An arginine on one of the target's helices stood at the heart of this site, hydrogen-bonded to the binder's backbone, with a second arginine beside it and a hydrophobic pocket nearby. The target was an archaeal ABM domain-containing protein, and the binder a helical minibinder of 86 residues.

Target sequence: MNKAHRKPIPARWYTGMEVMIVVEAKVPHARIKEFQAGYASMRGKPRPLGWRQSLLLQDTEDPELHRLSTTWESQDALDKYRRSTNVPVVIALFRSVGVEPKIHVFQIQERLALAD

Starting binder: QSVYEVMYEYGNPLWNRFKEALRRYYEARGEEEEGLSEEELEELAEEYYPVFLAFFRRYWEAYGRRLSVEEVLELALEAFLEWYSD

Predicted structure:
Amino acid sequence: MNKAHRKPIPARWYTGMEVMIVVEAKVPHARIKEFQAGYASMRGKPRPLGWRQSLLLQDTEDPELHRLSTTWESQDALDKYRRSTNVPVVIALFRSVGVEPKIHVFQIQERLALAD
Amino acid sequence: QSVYEVMYEYGNPLWNRFKEALRRYYEARGEEEEGLSEEELEELAEEYYPVFLAFFRRYWEAYGRRLSVEEVLELALEAFLEWYSD
């Protein structure tokens, strides 16, 4: 078979669920203001297709510990962003203050909101 | 490390290696005389990338504790191309 043959594609393994990425690290105390300002500088910049929300969290018990959440409308949307982007913006932010963050991925199973 | 964390961390390299594997697959078949444009390659890659990721996930779940991301990537590419060429 020398010509390109379009094989049937199996049912997609992805759900339509939103995906949340949480990136975390301890930011050295001396660089916390710089780090938080770096995050805030993203305000108003264009968002990739499928980006929904981001939160920067600082632990109340350990002020150096930061968690940065980003919510995407689906795994497919996130994969498209990751295909086109060498280093995710949020990873680059942590690295800009000298830390290598840990990555956690969640499927958002349920959502309750005040408008519900 | 879950496969979803790996797919997040290595998304761009995985994509580029997959496209390269598809390009080489068509080069080896001799159909290059018709010319797969970069647009045609991109379309095929986009269509089949989810299938490759399913292979990558399967192999990561089986071997990720023992093998590097690059080693699992090679196995998954080989498995995908074997499936694709059938």
């Amino acid at each position: 078979m020398n010509k390109a043959h379009r094989k049937p594609i199996p049912a997609r393994w992805y759900t339509g669920m939103e995906v949340m990425i949480v990136v975390e690290a301890k930011v050295p105390h001396a660089r916390i203001k710089e780090f938080q300002a770096g995050y805030a500088s993203m305000r108003g910049k264009p968002r990739p297709l499928g980006w929904r929300q981001s939160l920067l969290l600082q632990d109340t018990e350990d002020p150096e510990l930061h968690r940065l959440s980003t919510t995407w409308e689906s795994q497919d949307a996130l994969d498209k962003y990751r295909r086109s982007t060498n280093v995710p913006v949020v990873i680059a932010l942590f690295r800009s203050v000298g830390v290598e963050p840990k990555i956690h991925v969640f499927q958002i199973q349920e959502r309750l909101a005040l408008a519900d | 490390q879950s496969v979803y964390e790996v797919m997040y961390e290595y998304g761009n390299p995985l994509w580029n290696r997959f496209k390269e594997a598809l390009r080489r697959y068509y080069e080896a078949r001799g159909e290059e005389e018709e010319g797969l444009s970069e647009e045609e390659l991109e379309e095929l890659a986009e269509e089949y990338y989810p299938v490759f990721l399913a292979f990558f996930r399967r192999y990561w779940e089986a071997y990720g504790r023992r093998l590097s991301v690059e080693e699992v990537l090679e196995l998954a590419l080989e498995a995908f191309l074997e499936w694709y060429s059938d």

From binder helix 1, Y8 reached into the pocket, while N12 and W15 met the target's arginine pair, R82 and R83. Helix 2 spanned target R83, W13 and the N-terminal loop, which helix 3 also touched. All structures and outcomes here came from computation, and none was measured experimentally.

Trial 1, Y4K+L44M, was predicted to be severely damaging relative to the start. Binder Y4 had rested against target W13, Q75 and V105, and L44 against target R6, but the variant could not be placed reliably. Trading an aromatic ring for a charge was a plausible cause, though neither replacement was tested alone.

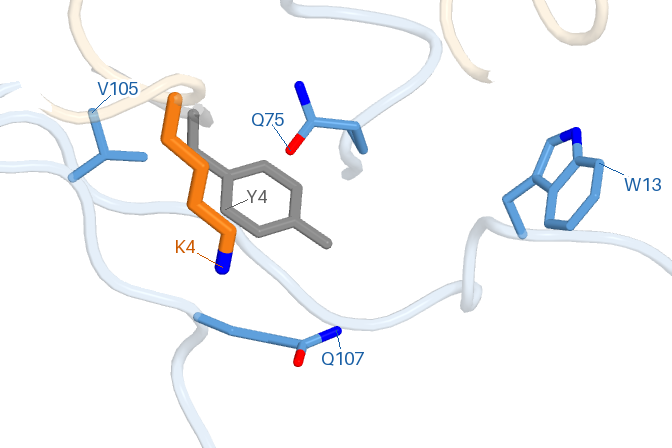
Y4K beside target W13, Q75 and V105, with the old side chain gray, the new one orange and target residues blue. The close-ups each come from a single predicted structure, whose polar contacts are dashed; the text follows the consensus of the predictions, so the two can differ.

In trial 2, Y4M+N12E underperformed badly in silico. Binder N12 had hydrogen-bonded to the backbone of target R82 and R83 and leaned on T85 and N86. With both its amide and the Y4 ring gone, no convincing complex emerged.

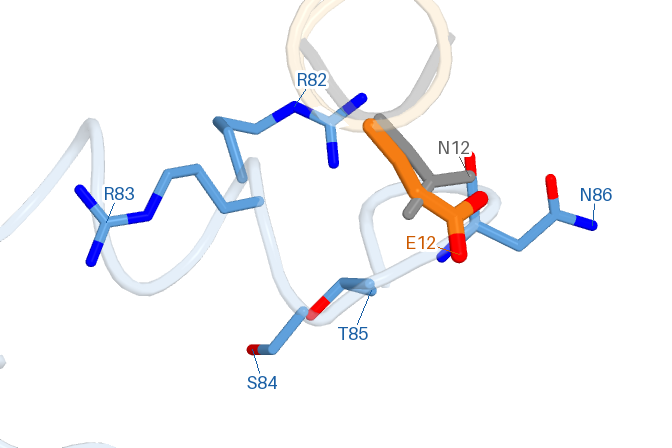
N12E with target residues R82 through N86.

Trial 3 brought E5Y+M7R, also predicted to be highly damaging. On helix 1, E5 had lain along target I103, H104 and V105, and M7 against target W13 and Y14. The binding mode became uncertain, perhaps because the larger side chains fitted poorly there.

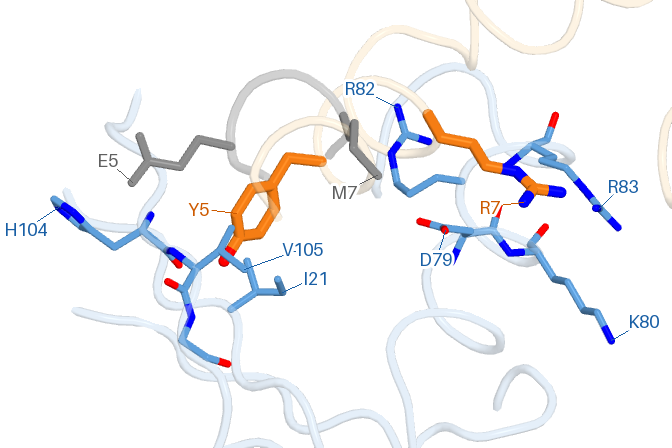
E5Y+M7R laid onto the earlier design's pose, with target D79, R82, H104 and V105.

L53R+W83Y, in trial 4, underperformed in silico. On helix 2, R53 gained a salt bridge to target D79 and contact with W13. On helix 3, however, W83 had hydrogen-bonded through its backbone to target K7 and covered K7 and P10, whereas tyrosine only grazed P8. Losing the larger ring may have outweighed the new charge pair.

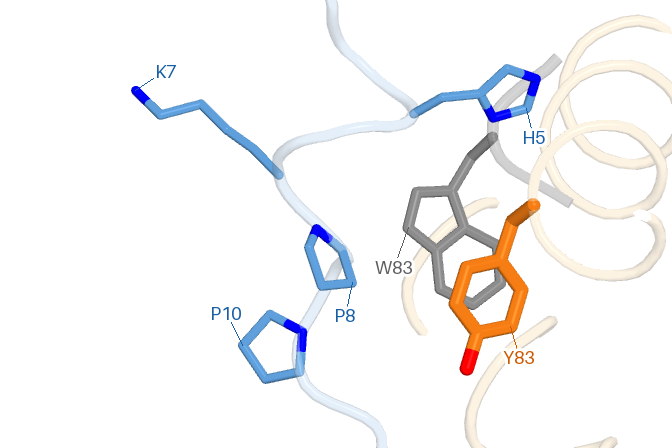
W83Y near target K7, P8 and P10.

Trial 5 combined Y48Q+L53N and was predicted to be damaging. Glutamine kept binder Y48's hydrogen bond to the target K7 backbone but gave up its packing against R6 and I9, while binder N53 merely brushed target D79. Helix 2 probably needed the nonpolar surface that these replacements removed.

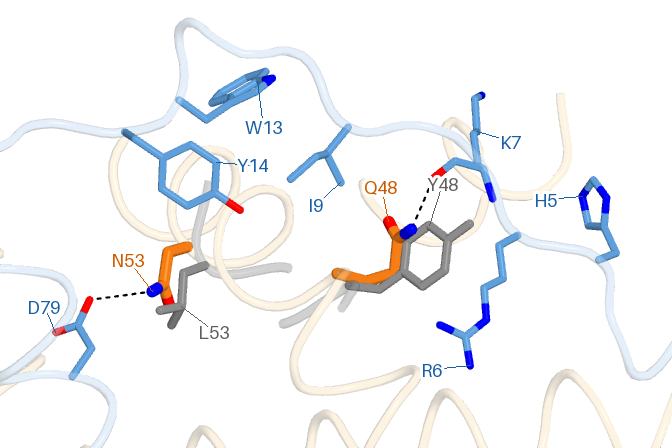
Y48Q+L53N among target R6, K7, I9, W13 and D79.

In trial 6, E5K+Y10H was predicted to be tolerated, without gain, so the start remained the best design so far. Binder K5 held on to target I103 but lost H104 and V105, and binder Y10 had hardly reached the target anyway. Both positions seemed peripheral.

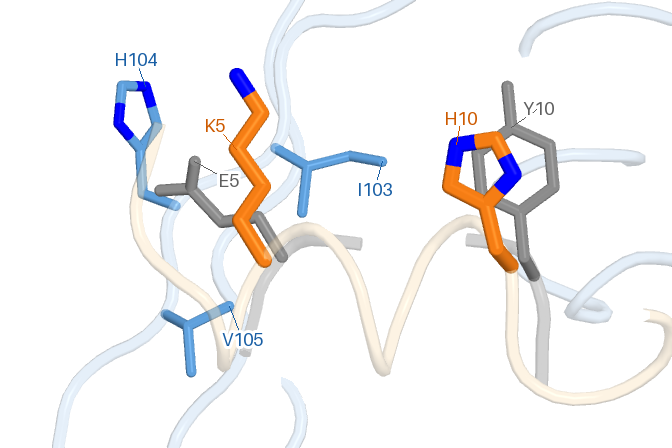
E5K+Y10H with target I103, H104 and V105.

Trial 7, E9L+W15F, came out about level in silico and was not kept. Binder L9 preserved the backbone hydrogen bond to target R82 and the contact with I103, and F15 lay against target R83 as tryptophan had. Each new residue apparently did much the same job as the old.

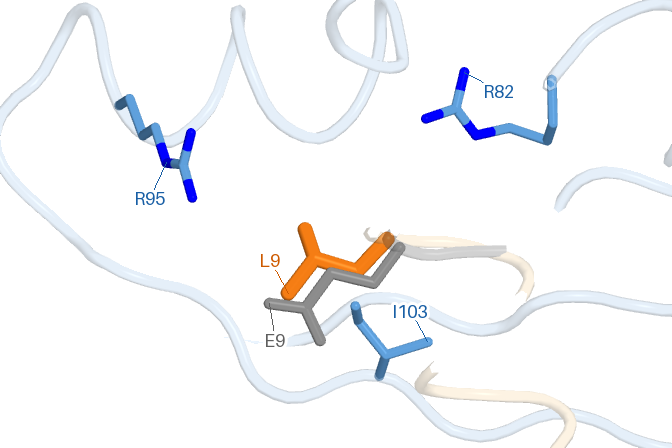
E9L near target R82, R95 and I103.

With V51A+R66S, trial 8 outperformed the start in silico and became the best design so far. On helix 2, V51 had only skimmed target I9 and P10, whereas alanine settled against P10, perhaps because a smaller side chain allowed a closer approach. Binder position 66, in a loop, made no lasting target contact in either form.

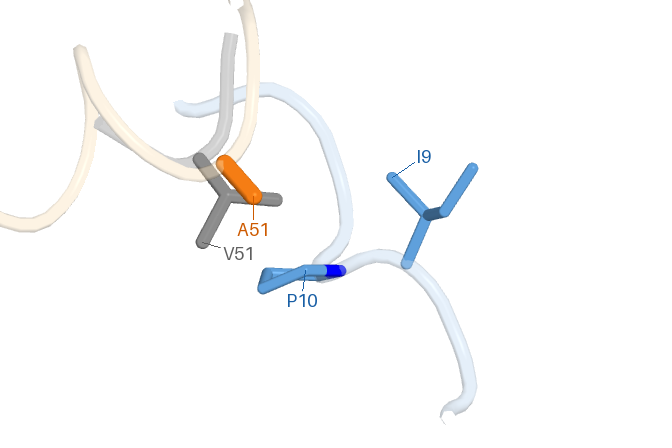
V51A beside target I9 and P10.

Trial 9 added G11L+N12G to that design and was predicted to be severely damaging. Binder G11 had sat just within reach of target R82 and R83, where N12 made its hydrogen bonds, and the variant found no dependable placement. Leucine may have crowded the arginines, while glycine removed the amide and could have loosened helix 1.

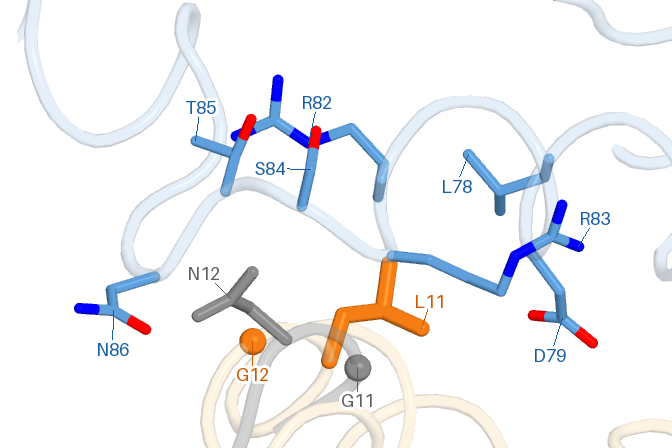
G11L+N12G with target D79, R82, R83, T85 and N86.

N12E+R57L underperformed by a wide margin in silico in trial 10. Binder E12 retained the backbone-to-backbone bond with target R82 but lost the hydrogen bond to the R83 backbone, while L57 still touched target W13. Unlike asparagine, a glutamate side chain cannot donate to a carbonyl, which offered a likely explanation, although R57L could have contributed.

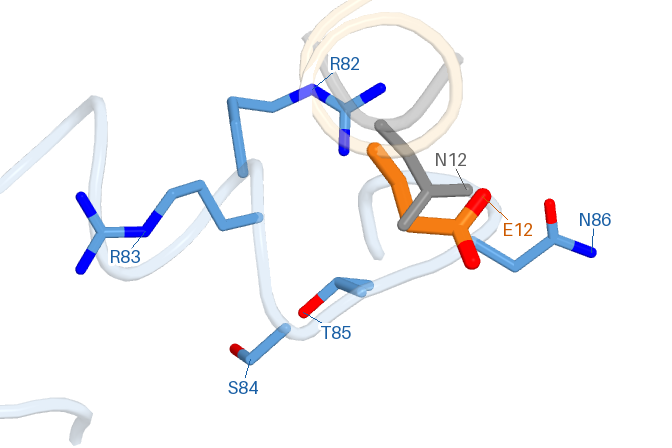
N12E alongside target R82, R83, T85 and N86.

Trial 11, W15D+R57L, was predicted to be damaging. Binder D15 formed a salt bridge with target R83, but L57 lost steady contact with target W13, and binder Y48 came away from target I9. The charge pair seemingly could not make up for the missing indole and the packing lost elsewhere.

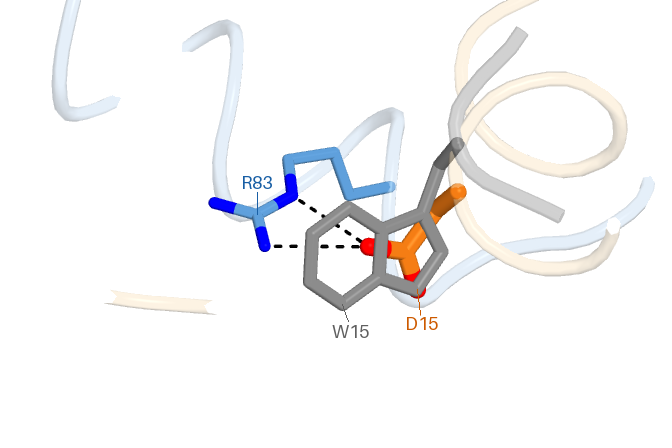
W15D next to target R83.

In trial 12, the single replacement E46D was predicted to be advantageous, and it was carried forward. Both acids formed a salt bridge with target R83, but aspartate is a methylene shorter and may have reseated helix 2. Binder E47, P50 and A51 gained contacts with target R6, Y14 and I9, respectively, while helix 1 shed some with target W13 and I103.

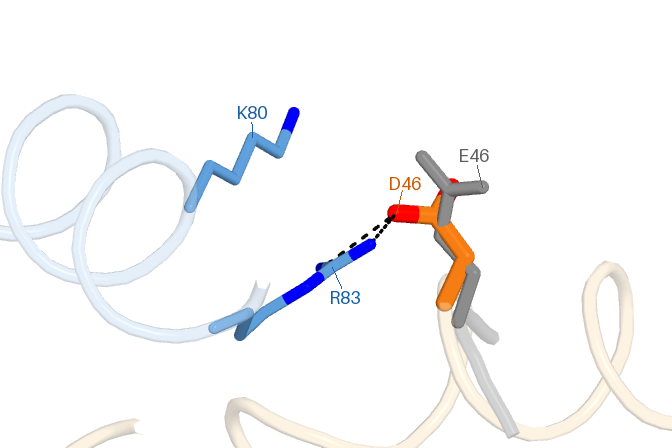
E46D with target K80 and R83.

Y8F+Y26F, in trial 13, underperformed the best design so far in silico. Like tyrosine, binder F8 sat among target I21, L78, R82, P88, I91 and I103 and kept its backbone hydrogen bond to R82. Binder position 26 had no stable target contact just before or after the change. The contacts did not explain the cost of removing these hydroxyls.

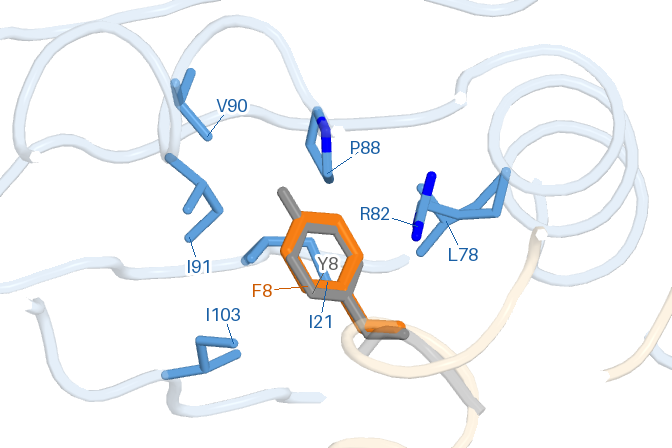
Y8F amid target I21, L78, R82, P88, I91 and I103.

Trial 14 made the reversion A51V, which was predicted to be damaging. Valine still touched target I9, but binder positions 51, 54 and 55 all lost target W13, and P50 lost target Y14. Because binder S66 stayed in place, this isolated the benefit of alanine and suggested that the branched valine propped helix 2 away from the target.

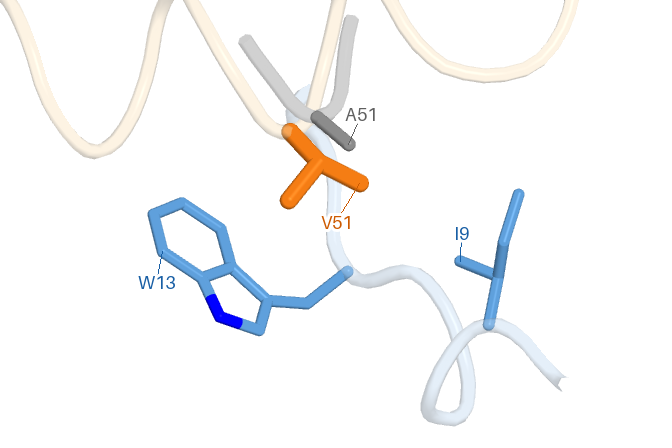
A51V beside target I9 and W13.

Trial 15 paired E9L+P50V, outperformed the best design so far in silico and took its place. Binder L9 restored contact with target I103, and V50 reached target I9 as well as Y14, although binder R58 now lay near the like-charged target R12. Added hydrophobic contact, or removing a proline from helix 2, may have helped. E9L had appeared in a neutral pair earlier, but in another background, so the credit could not be divided.

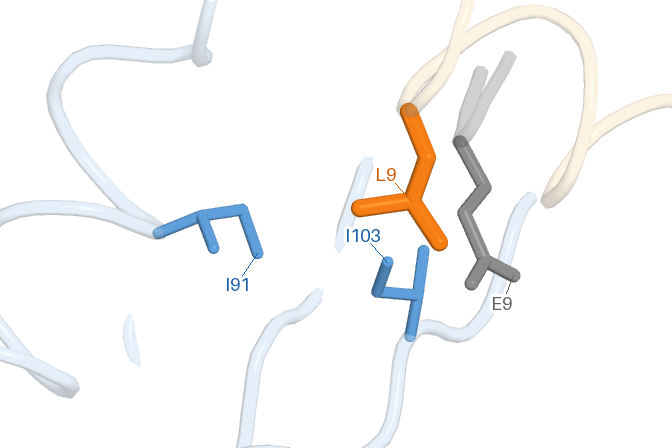
E9L near target I91 and I103.

In trial 16, Y8R+L9W underperformed heavily in silico. Binder Y8 had filled the pocket, with L9 alongside on target I103, and the variant had no trustworthy bound arrangement. Burying a charge, adding a bulky neighbor, or both could have been responsible.

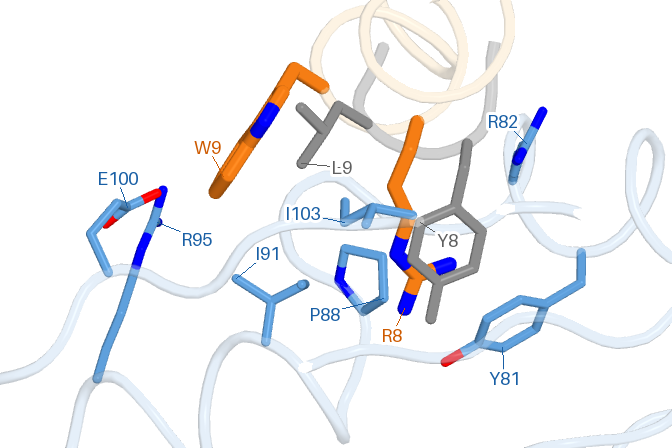
Y8R+L9W among target R82, P88, I91 and I103.

The best design overall came from trial 15 and carried E9L+E46D+P50V+V51A+R66S. It far outperformed the start in silico, and its interface was predicted with confidence.

Final binder: QSVYEVMYLYGNPLWNRFKEALRRYYEARGEEEEGLSEEELEELADEYYVAFLAFFRRYWEAYGRSLSVEEVLELALEAFLEWYSD

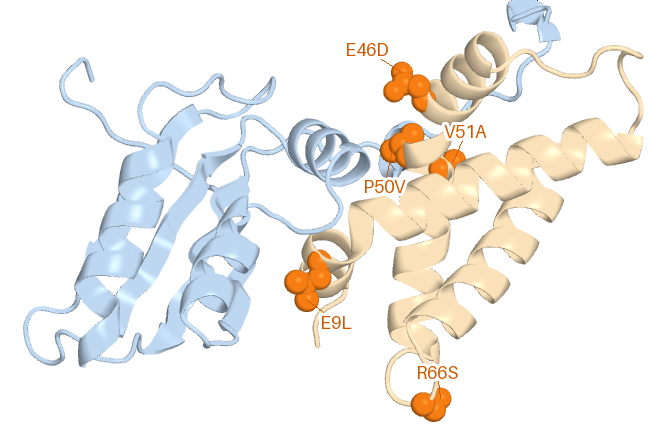
The final complex, with the target pale blue, the binder pale orange and side chains that differ from the start as orange spheres.

On binder helix 1, the predictions favored tyrosine at 8 for the hydrophobic pocket, asparagine at 12 to hydrogen-bond with the target backbone at R82 and R83, and aromatic rings at 4 and 15, with leucine at 9 suiting target I103. On helix 2, the clearest preferences were a short acid at 46 for target R83 and a small alanine at 51 for target W13. Binder V50, Y48 and W83 supplied nonpolar surface along the target's N-terminal loop.

The predictions disfavored designs that put positive charge at binder positions 4, 7 or 8, removed the amide at 12, or shrank the side chains at 48 and 83, though all of that evidence came from paired replacements. New salt bridges brought no net predicted benefit when aromatic packing was given up at the same time.